# Shaping a Minibinder for a Fibronectin Type-III Domain Protein

The target is a fibronectin type-III domain-containing protein from a candidate division KSB1 bacterium; the sequence shown may be a single domain of it.

Target sequence: MAMKRAAGLAILLAGCVTVTHVRDVLELPPPQQVQSRREGNTATIFWQAGAENRQADFDGYLLYVSPRSLATAPLRDMPAPIVIAKGLTEHTIVIGDSLPLFIHVRSRAGRNKISLPSLPELIIK

Starting binder, 67 residues: SEEIKKWYRKNLKKAQAFKRETKKKIKKLEKTMKPGNKEQEEEYRHLLSDKYFFKLLIRRFRRLLAQ

Computed backbone of the complex, before any changes:
């Protein structure tokens, strides 16, 4: 992608910087086979590590849990994620009275690369 | 697997609609945007980012439907 810098000056960078930044954030592969198992008032979300592990700067995952679907929500509308350390492929959450829950996982790498959501979106009812 | 494909088709249509809506917002902002207005410049960056996000999401849904 060609950068647009300084030369345009007054219109500076909104398009080029934003596009380049988003591409860097979103081109990382998401994790695969995101599933859950429920035991009482807890759920364990688990997945298979995949191509994201071959990225040199892979840095774990972000788990998103929401009372509403996030399937087509842009990144800026995401709730605060649960950070999952490199090498882990599961996490247990407490299910309160807030069902259904909509869940997906993203890979994280480098400075601020964040993948597209895992698909399909997981629903705990 | 047909239920999963229905889910992908439904969300593909939603993503396409959101992309069209985002493109309309970009056009409106381009007509009214004043140089040096930081709030408008930030919103413009967010709209361009949203457009690119939907482009990638649409492409991924199409790949998954083609399997």
């Amino acid at each position: 992608m060609a950068m647009k810098r300084a030369a345009g000056l007054a219109i500076l960078l909104a398009g080029c910087v934003t596009v380049t930044h988003v591409r860097d954030v979103l081109e990382l592969p998401p994790p695969q086979q995101v599933q859950s198992r429920r035991e009482g008032n807890t759920a364990t979300i688990f997945w298979q590590a995949g191509a994201e592990n071959r990225q040199a700067d892979f840095d774990g995952y972000l788990l998103y849990v929401s009372p509403r679907s996030l399937a087509t929500a842009p990144l800026r509308d995401m709730p605060a994620p649960i950070v999952i350390a490199k090498g882990l492929t599961e996490h247990t959450i407490v299910i309160g009275d807030s069902l259904p829950l909509f869940i997906h996982v993203r890979s994280r790498a480098g400075r601020n690369k964040i993948s597209l959501p895992s698909l399909p979106e997981l629903i705990i009812k | 697997s047909e239920e999963i494909k229905k889910w992908y088709r439904k969300n593909l249509k939603k993503a396409q609609a959101f992309k069209r809506e985002t493109k309309k917002k970009i056009k409106k902002l381009e007509k009214t945007m004043k140089p040096g207005n930081k709030e408008q410049e930030e919103e413009y960056r967010h709209l361009l980012s949203d457009k690119y996000f939907f482009k990638l999401l649409i492409r991924r849904f199409r790949r998954l439907l083609a399997q």

The target's site is built mostly from loops, including D24 to E27, A71 to P74 and L116 to E121, with L75 and R76 on a helix and R106 on a strand. The binder faces it with two helices.

All structures and binding effects described here come from prediction, not from experiment. Each candidate is made from, and compared with, the best design so far, called the parent. Substitutions are always in the binder.

## 1. Positions 53 and 57

Problem: What follows from F to N at position 53 and L to G at position 57, both in helix 2?

Solution: The pair is predicted to impair binding, and the parent stays. F53 packs against target A73, P74 and L116, and L57 against target T72. The candidate has no reliable placement, so its contacts are unknown. Glycine removes a side chain and tends to loosen helices, a plausible cost, but neither substitution is tested alone.

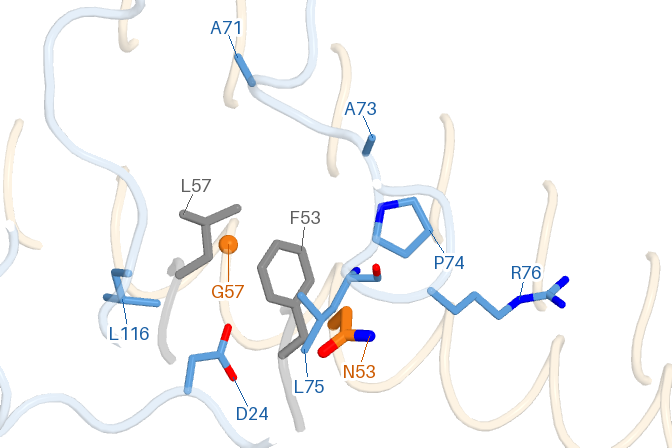
F to N at position 53 and L to G at position 57, with old side chains in gray, new ones in orange and target residues, including A73, P74 and L116, in blue. Dashes in these pictures mark polar contacts in a single prediction; only those that persist from model to model count as bonds in the text.

## 2. Positions 54 and 56

Problem: How does helix 2 take F to I at position 54 with L to R at position 56?

Solution: The modelled interaction gets weaker, so the parent is kept. F54 only grazes target T72 and P74, whereas L56 rests on target L26 and L116. A charged arginine may sit poorly between those leucines, though the candidate's docking is too uncertain to confirm this.

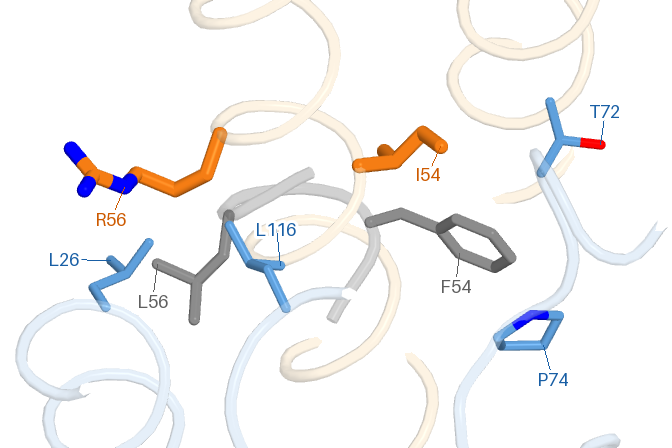
F to I at position 54 and L to R at position 56, with target L26, T72, P74 and L116.

## 3. Positions 15, 45, 52 and 56

Problem: What comes of A to Q at position 15 in helix 1, plus R to L at position 45, Y to N at position 52 and L to V at position 56 in helix 2?

Solution: This set is predicted to destabilize the complex and is dropped. A15 and R45 are marginal to the interface, but Y52 lies against target V22 and R23, and L56 against target L26 and L116. Smaller side chains could lose that packing, although no clear binding mode emerges to show it.

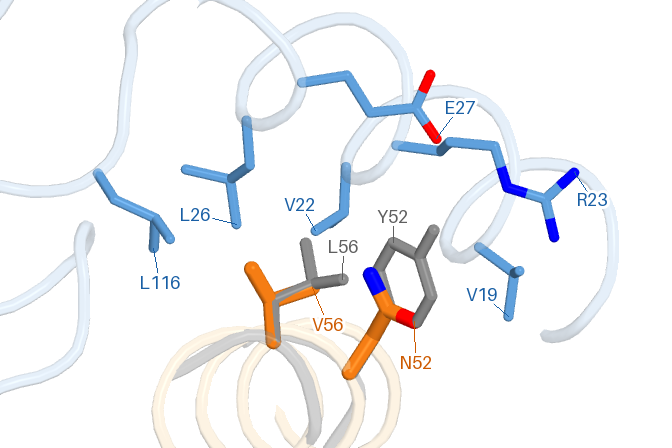
L to V at position 56 and Y to N at position 52, laid onto the parent's pose near target V22, R23, L26 and L116.

## 4. Positions 52 and 60

Problem: What is the effect of Y to D at position 52 and R to V at position 60, both in helix 2?

Solution: Predicted binding is impaired, and the parent remains. Y52 covers target V22 and R23, while the long side chain of R60 reaches target L116 and L119. Both replacements are shorter and less favorable in helices. Either could contribute, and the candidate cannot be positioned with confidence.

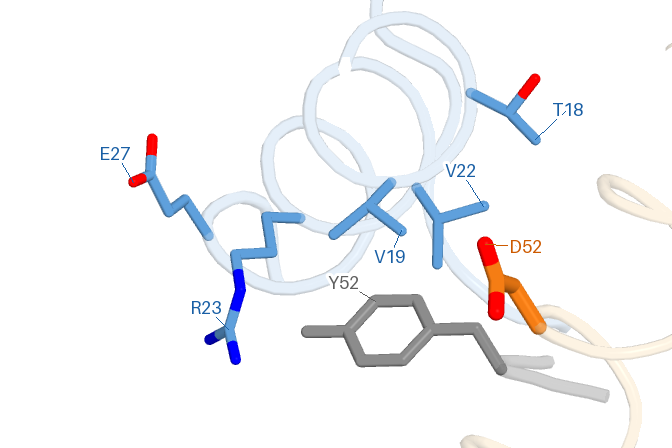
Y to D at position 52, with target V22, R23 and E27 among the residues drawn.

## 5. Position 57

Problem: How does L to W at position 57, in helix 2, fare?

Solution: Tryptophan is predicted to impair binding and is not kept. The parent's leucine packs on target T72, while the candidate finds no dependable pose. Both side chains are hydrophobic, so the likelier difficulty is fitting a broad, rigid ring into this space.

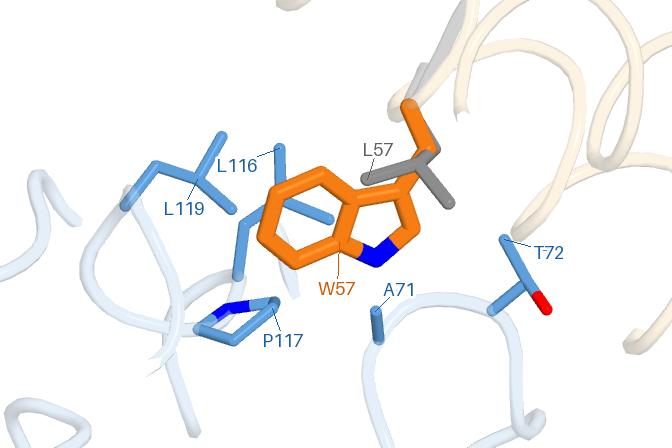
L to W at position 57, laid onto the parent's pose beside target T72, L116, P117 and L119.

## 6. Position 61

Problem: What does F to Q at position 61, late in helix 2, do?

Solution: The modelled interaction weakens, leaving the parent in place. F61 lies against target L119, and with glutamine the binder's placement becomes uncertain. A polar amide is probably a poorer cover for that leucine than an aromatic ring.

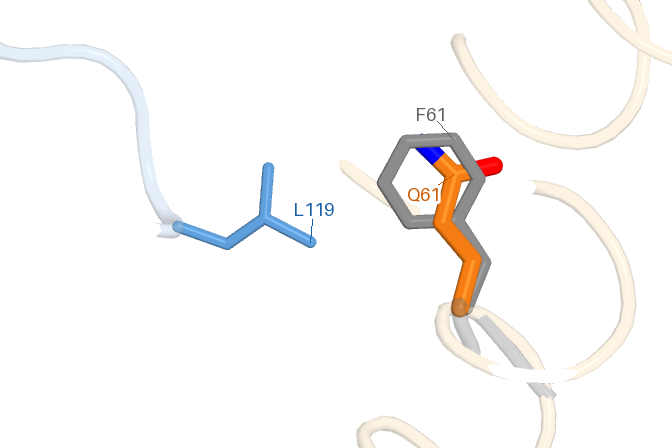
F to Q at position 61, laid onto the parent's pose next to target L119.

## 7. Positions 7 and 48

Problem: What happens with W to I at position 7 in helix 1 and L to W at position 48 in helix 2?

Solution: Together they are predicted to destabilize the complex, and neither is retained. W7 spans target A71, L119, P120 and E121; L48 just brushes target T18. The candidate yields no trustworthy arrangement, so the effect of losing one tryptophan cannot be separated from that of adding another.

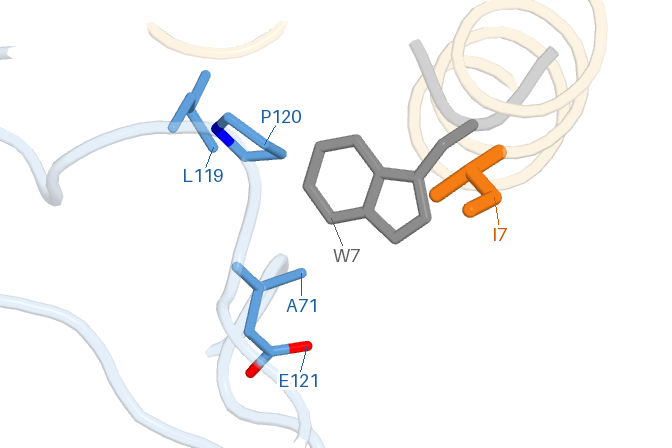
W to I at position 7, with target A71, L119, P120 and E121.

## 8. Positions 8, 14, 25 and 53

Problem: What results from Y to F at position 8, K to E at position 14 and K to E at position 25 in helix 1, with F to Q at position 53 in helix 2?

Solution: The combination is predicted to improve binding and becomes the parent. The binder shifts on the target. Q53 gives up phenylalanine's packing on target A73, P74 and L116, instead lying against V25 and L75 and hydrogen-bonding to R106. E14 hydrogen-bonds to target T72, which lysine hardly reached. E25 forms a salt bridge with target R76, where lysine had no steady contact. F8 leaves target P120 and only skims L119.

Elsewhere, binder S49 and D50 gain hydrogen bonds to the target backbone at R23 and L75 respectively. Binder E43 loses its bridge to R76, L56 leaves target L26, and L57 leaves T72. Better polar pairing may explain the gain, but this candidate cannot credit any one substitution.

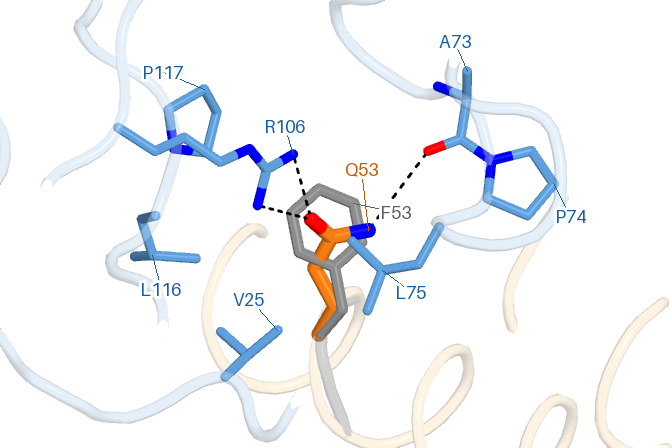
F to Q at position 53, with the old binder laid onto the new pose near target V25, L75 and R106.

## 9. Positions 8, 45 and 50

Problem: How does the design respond to F to L at position 8 in helix 1, with R to Y at position 45 and D to E at position 50 in helix 2?

Solution: The modelled interaction gets much weaker, and the parent stands. F8 is a marginal contact, and R45 leans on target V22. D50 nestles against target P74, L75 and R76, bonding to the L75 backbone and pairing with R76's charge. Glutamate keeps the charge but is longer, which may spoil this geometry. With three changes and no settled pose, that remains an inference.

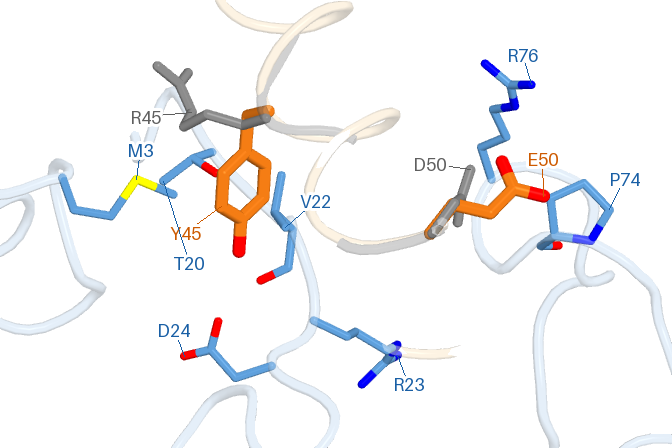
D to E at position 50 and R to Y at position 45, laid onto the parent's pose near target V22, P74 and R76.

## 10. Positions 46, 50, 53 and 54

Problem: What follows, in helix 2, from H to N at position 46, D to E at position 50, Q to F at position 53 and F to Y at position 54?

Solution: These are predicted to destabilize the complex severely and are discarded. In the parent, H46 and D50 both engage target R76, Q53 bonds to target R106, and F54 packs on target T72 and P74. The candidate has no convincing placement. Phenylalanine cannot make glutamine's hydrogen bond, but any of the four changes may contribute.

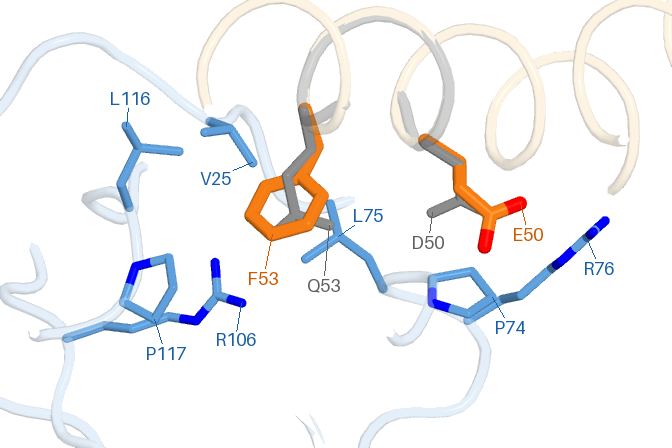
Q to F at position 53 and D to E at position 50, laid onto the parent's pose near target L75, R76 and R106.

## 11. Positions 15, 45, 46 and 56

Problem: What comes of A to M at position 15 in helix 1, with R to N at position 45, H to E at position 46 and L to V at position 56 in helix 2?

Solution: Predicted binding is greatly impaired, so the parent is unchanged. A15 scarcely meets target T72, R45 and H46 pack on target V22, H46 also meets R76, and L56 lies against target V25, E27 and L116. Valine's shorter reach is one possible cause, but the candidate's docking is unresolved.

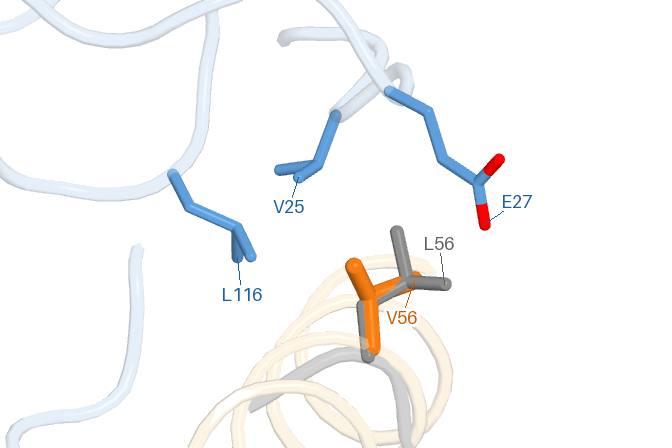
L to V at position 56, laid onto the parent's pose with target V25, E27 and L116.

## 12. Position 24

Problem: What does K to R at position 24, in helix 1, change?

Solution: Predicted binding stays about the same, and the parent keeps its lysine. Neither side chain touches the target consistently, and both are positive, which fits a neutral result. The pose does shift, taking binder R60 off target L116, without evident cost.

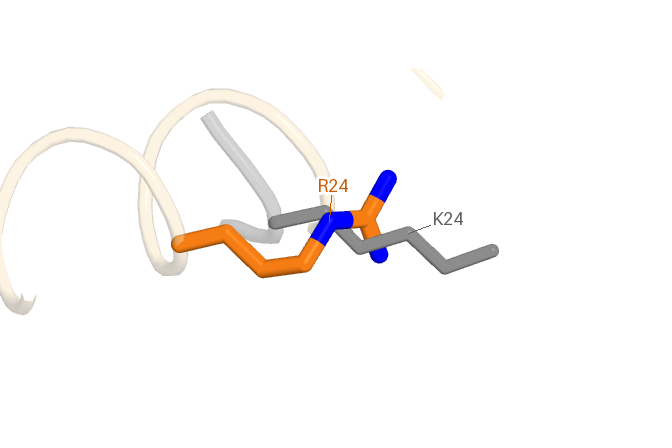
K to R at position 24, with no target residue close enough to be drawn.

## 13. Positions 18 and 52

Problem: How do F to G at position 18 in helix 1 and Y to R at position 52 in helix 2 fare?

Solution: The pair is predicted to stabilize the complex and is carried forward. R52 hydrogen-bonds to the backbone of target V25, where tyrosine simply packed. G18 gives up phenylalanine's contact with target T72, which binder F54 also leaves. Meanwhile, binder D50 gains a bond to the backbone of target R76, and L56 regains target L26. These gains may outweigh the lost packing, though the two substitutions are not separated.

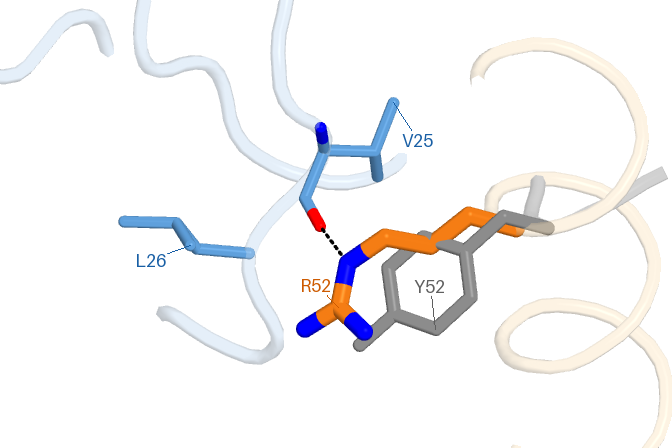
Y to R at position 52, with target V25 and L26.

## 14. Position 64

Problem: What is the effect of L to K at position 64, near the end of helix 2?

Solution: The modelled interaction gets stronger, making this candidate the parent. Leucine only grazes target L119, and lysine makes no lasting contact. Binder D50 loses its bond to the R76 backbone, and L56 slips off target L26, so the contacts do not explain the gain. Lysine may simply suit a largely exposed position.

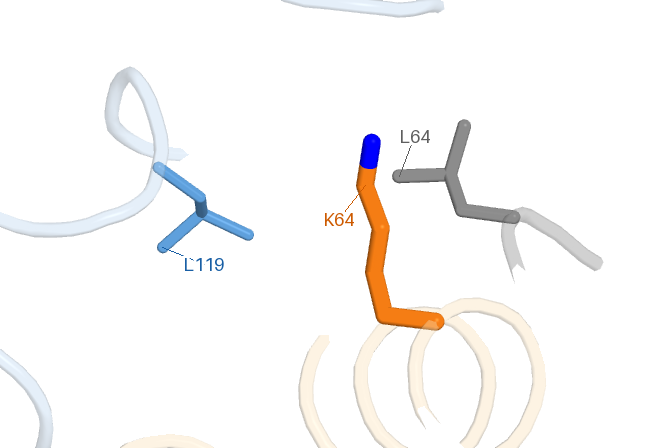
L to K at position 64, with target L119.

## 15. Positions 42, 47 and 52

Problem: What results, in helix 2, from E to R at position 42, L to M at position 47 and R to Q at position 52?

Solution: The trio is predicted to improve binding and is adopted. R42 loses glutamate's faint contact with target V19 and T20, M47 brushes target R76 as leucine did, and Q52 drops the bond to the target V25 backbone. The gains lie elsewhere: binder H46 packs on R76, D50 recovers its bond to the R76 backbone, and L56 returns to target L26. The benefit may therefore be indirect, and arginine's bond from position 52 appears dispensable.

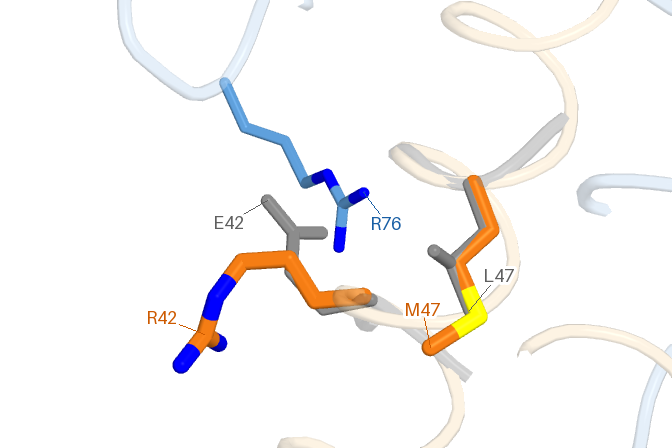
E to R at position 42 and L to M at position 47, with the old binder laid onto the new pose near target R76.

## 16. Position 53

Problem: What happens with Q to F at position 53 alone, restoring the starting residue in helix 2?

Solution: This substitution is predicted to impair binding sharply, so glutamine stays. Q53 packs on target L75 and hydrogen-bonds to R106 and the A73 backbone. Phenylalanine can form neither bond and packs on target L116 instead. The pose shifts: binder E25 loses its bridge to target R76, and D50 loses its bonds to the L75 and R76 backbone. New packing by binder Q52 on target V22 and R60 on L119 does not compensate. Glutamine thus appears to hold the surrounding polar network in register.

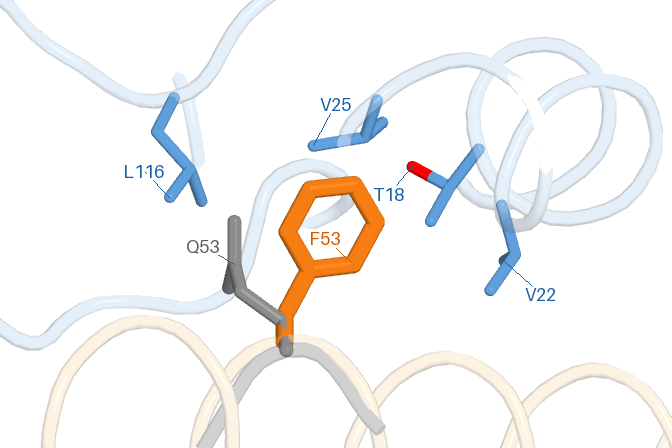
Q to F at position 53, with the old binder laid onto the new pose near target V22, V25 and L116.

## 17. Position 7

Problem: How does W to E at position 7, in helix 1, fare?

Solution: The modelled interaction is essentially unchanged, and the parent is retained. Tryptophan's packing on target A71, L119, P120 and E121 disappears, and glutamate finds no steady partner. As the pose shifts, binder F8 and F61 leave target L119, and L57 leaves P117. However, binder R60 packs on L119 and bonds to the P117 backbone, while D50 packs on target L75. These may compensate, showing that a broad contact need not be essential.

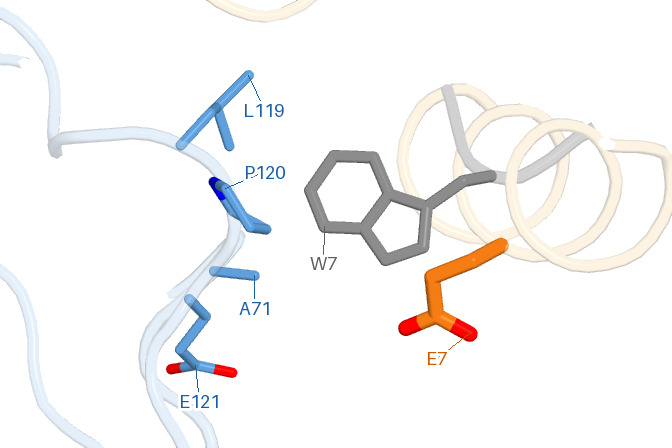
W to E at position 7, with target A71, L119, P120 and E121.

## What the target wants

The best design overall is candidate 15, which accumulates the substitutions of candidates 8, 13, 14 and 15. It is predicted to bind far better than the start, with a confidently modelled interface.

Final sequence: SEEIKKWFRKNLKEAQAGKRETKKEIKKLEKTMKPGNKEQEREYRHMLSDKQQFKLLIRRFRRKLAQ

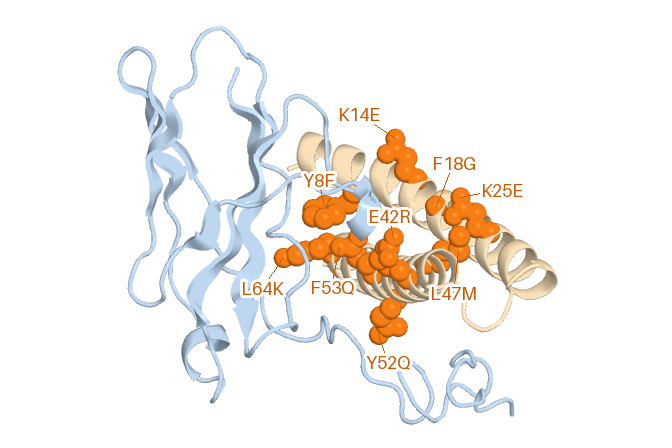
The whole final complex, with the target in pale blue, the binder in pale orange and side chains that differ from the start as orange spheres.

The predictions favor a polar center. The clearest preference is for glutamine over phenylalanine at binder position 53, bonding to target R106 and the A73 backbone. Nearby, the short, acidic D50 bonds to the target backbone and joins E25 and H46 around target R76, while E14 hydrogen-bonds to target T72. These supporting residues are never tested singly.

Around that center, the models favor nonpolar packing: binder F54 on target P74, L56 on L26 and L116, L57 on L116 and P117, and F61 on L119, with the long R60 side chain also on L116. Binder W7 covers the target's L119 to E121 stretch but appears replaceable, and lysine is preferred to leucine at position 64.

The predictions argue against phenylalanine at position 53 and, in the starting design, against tryptophan at 57 or glutamine at 61. Glutamate at 50 and valine or arginine at 56 also warrant caution, although they appear only alongside other substitutions.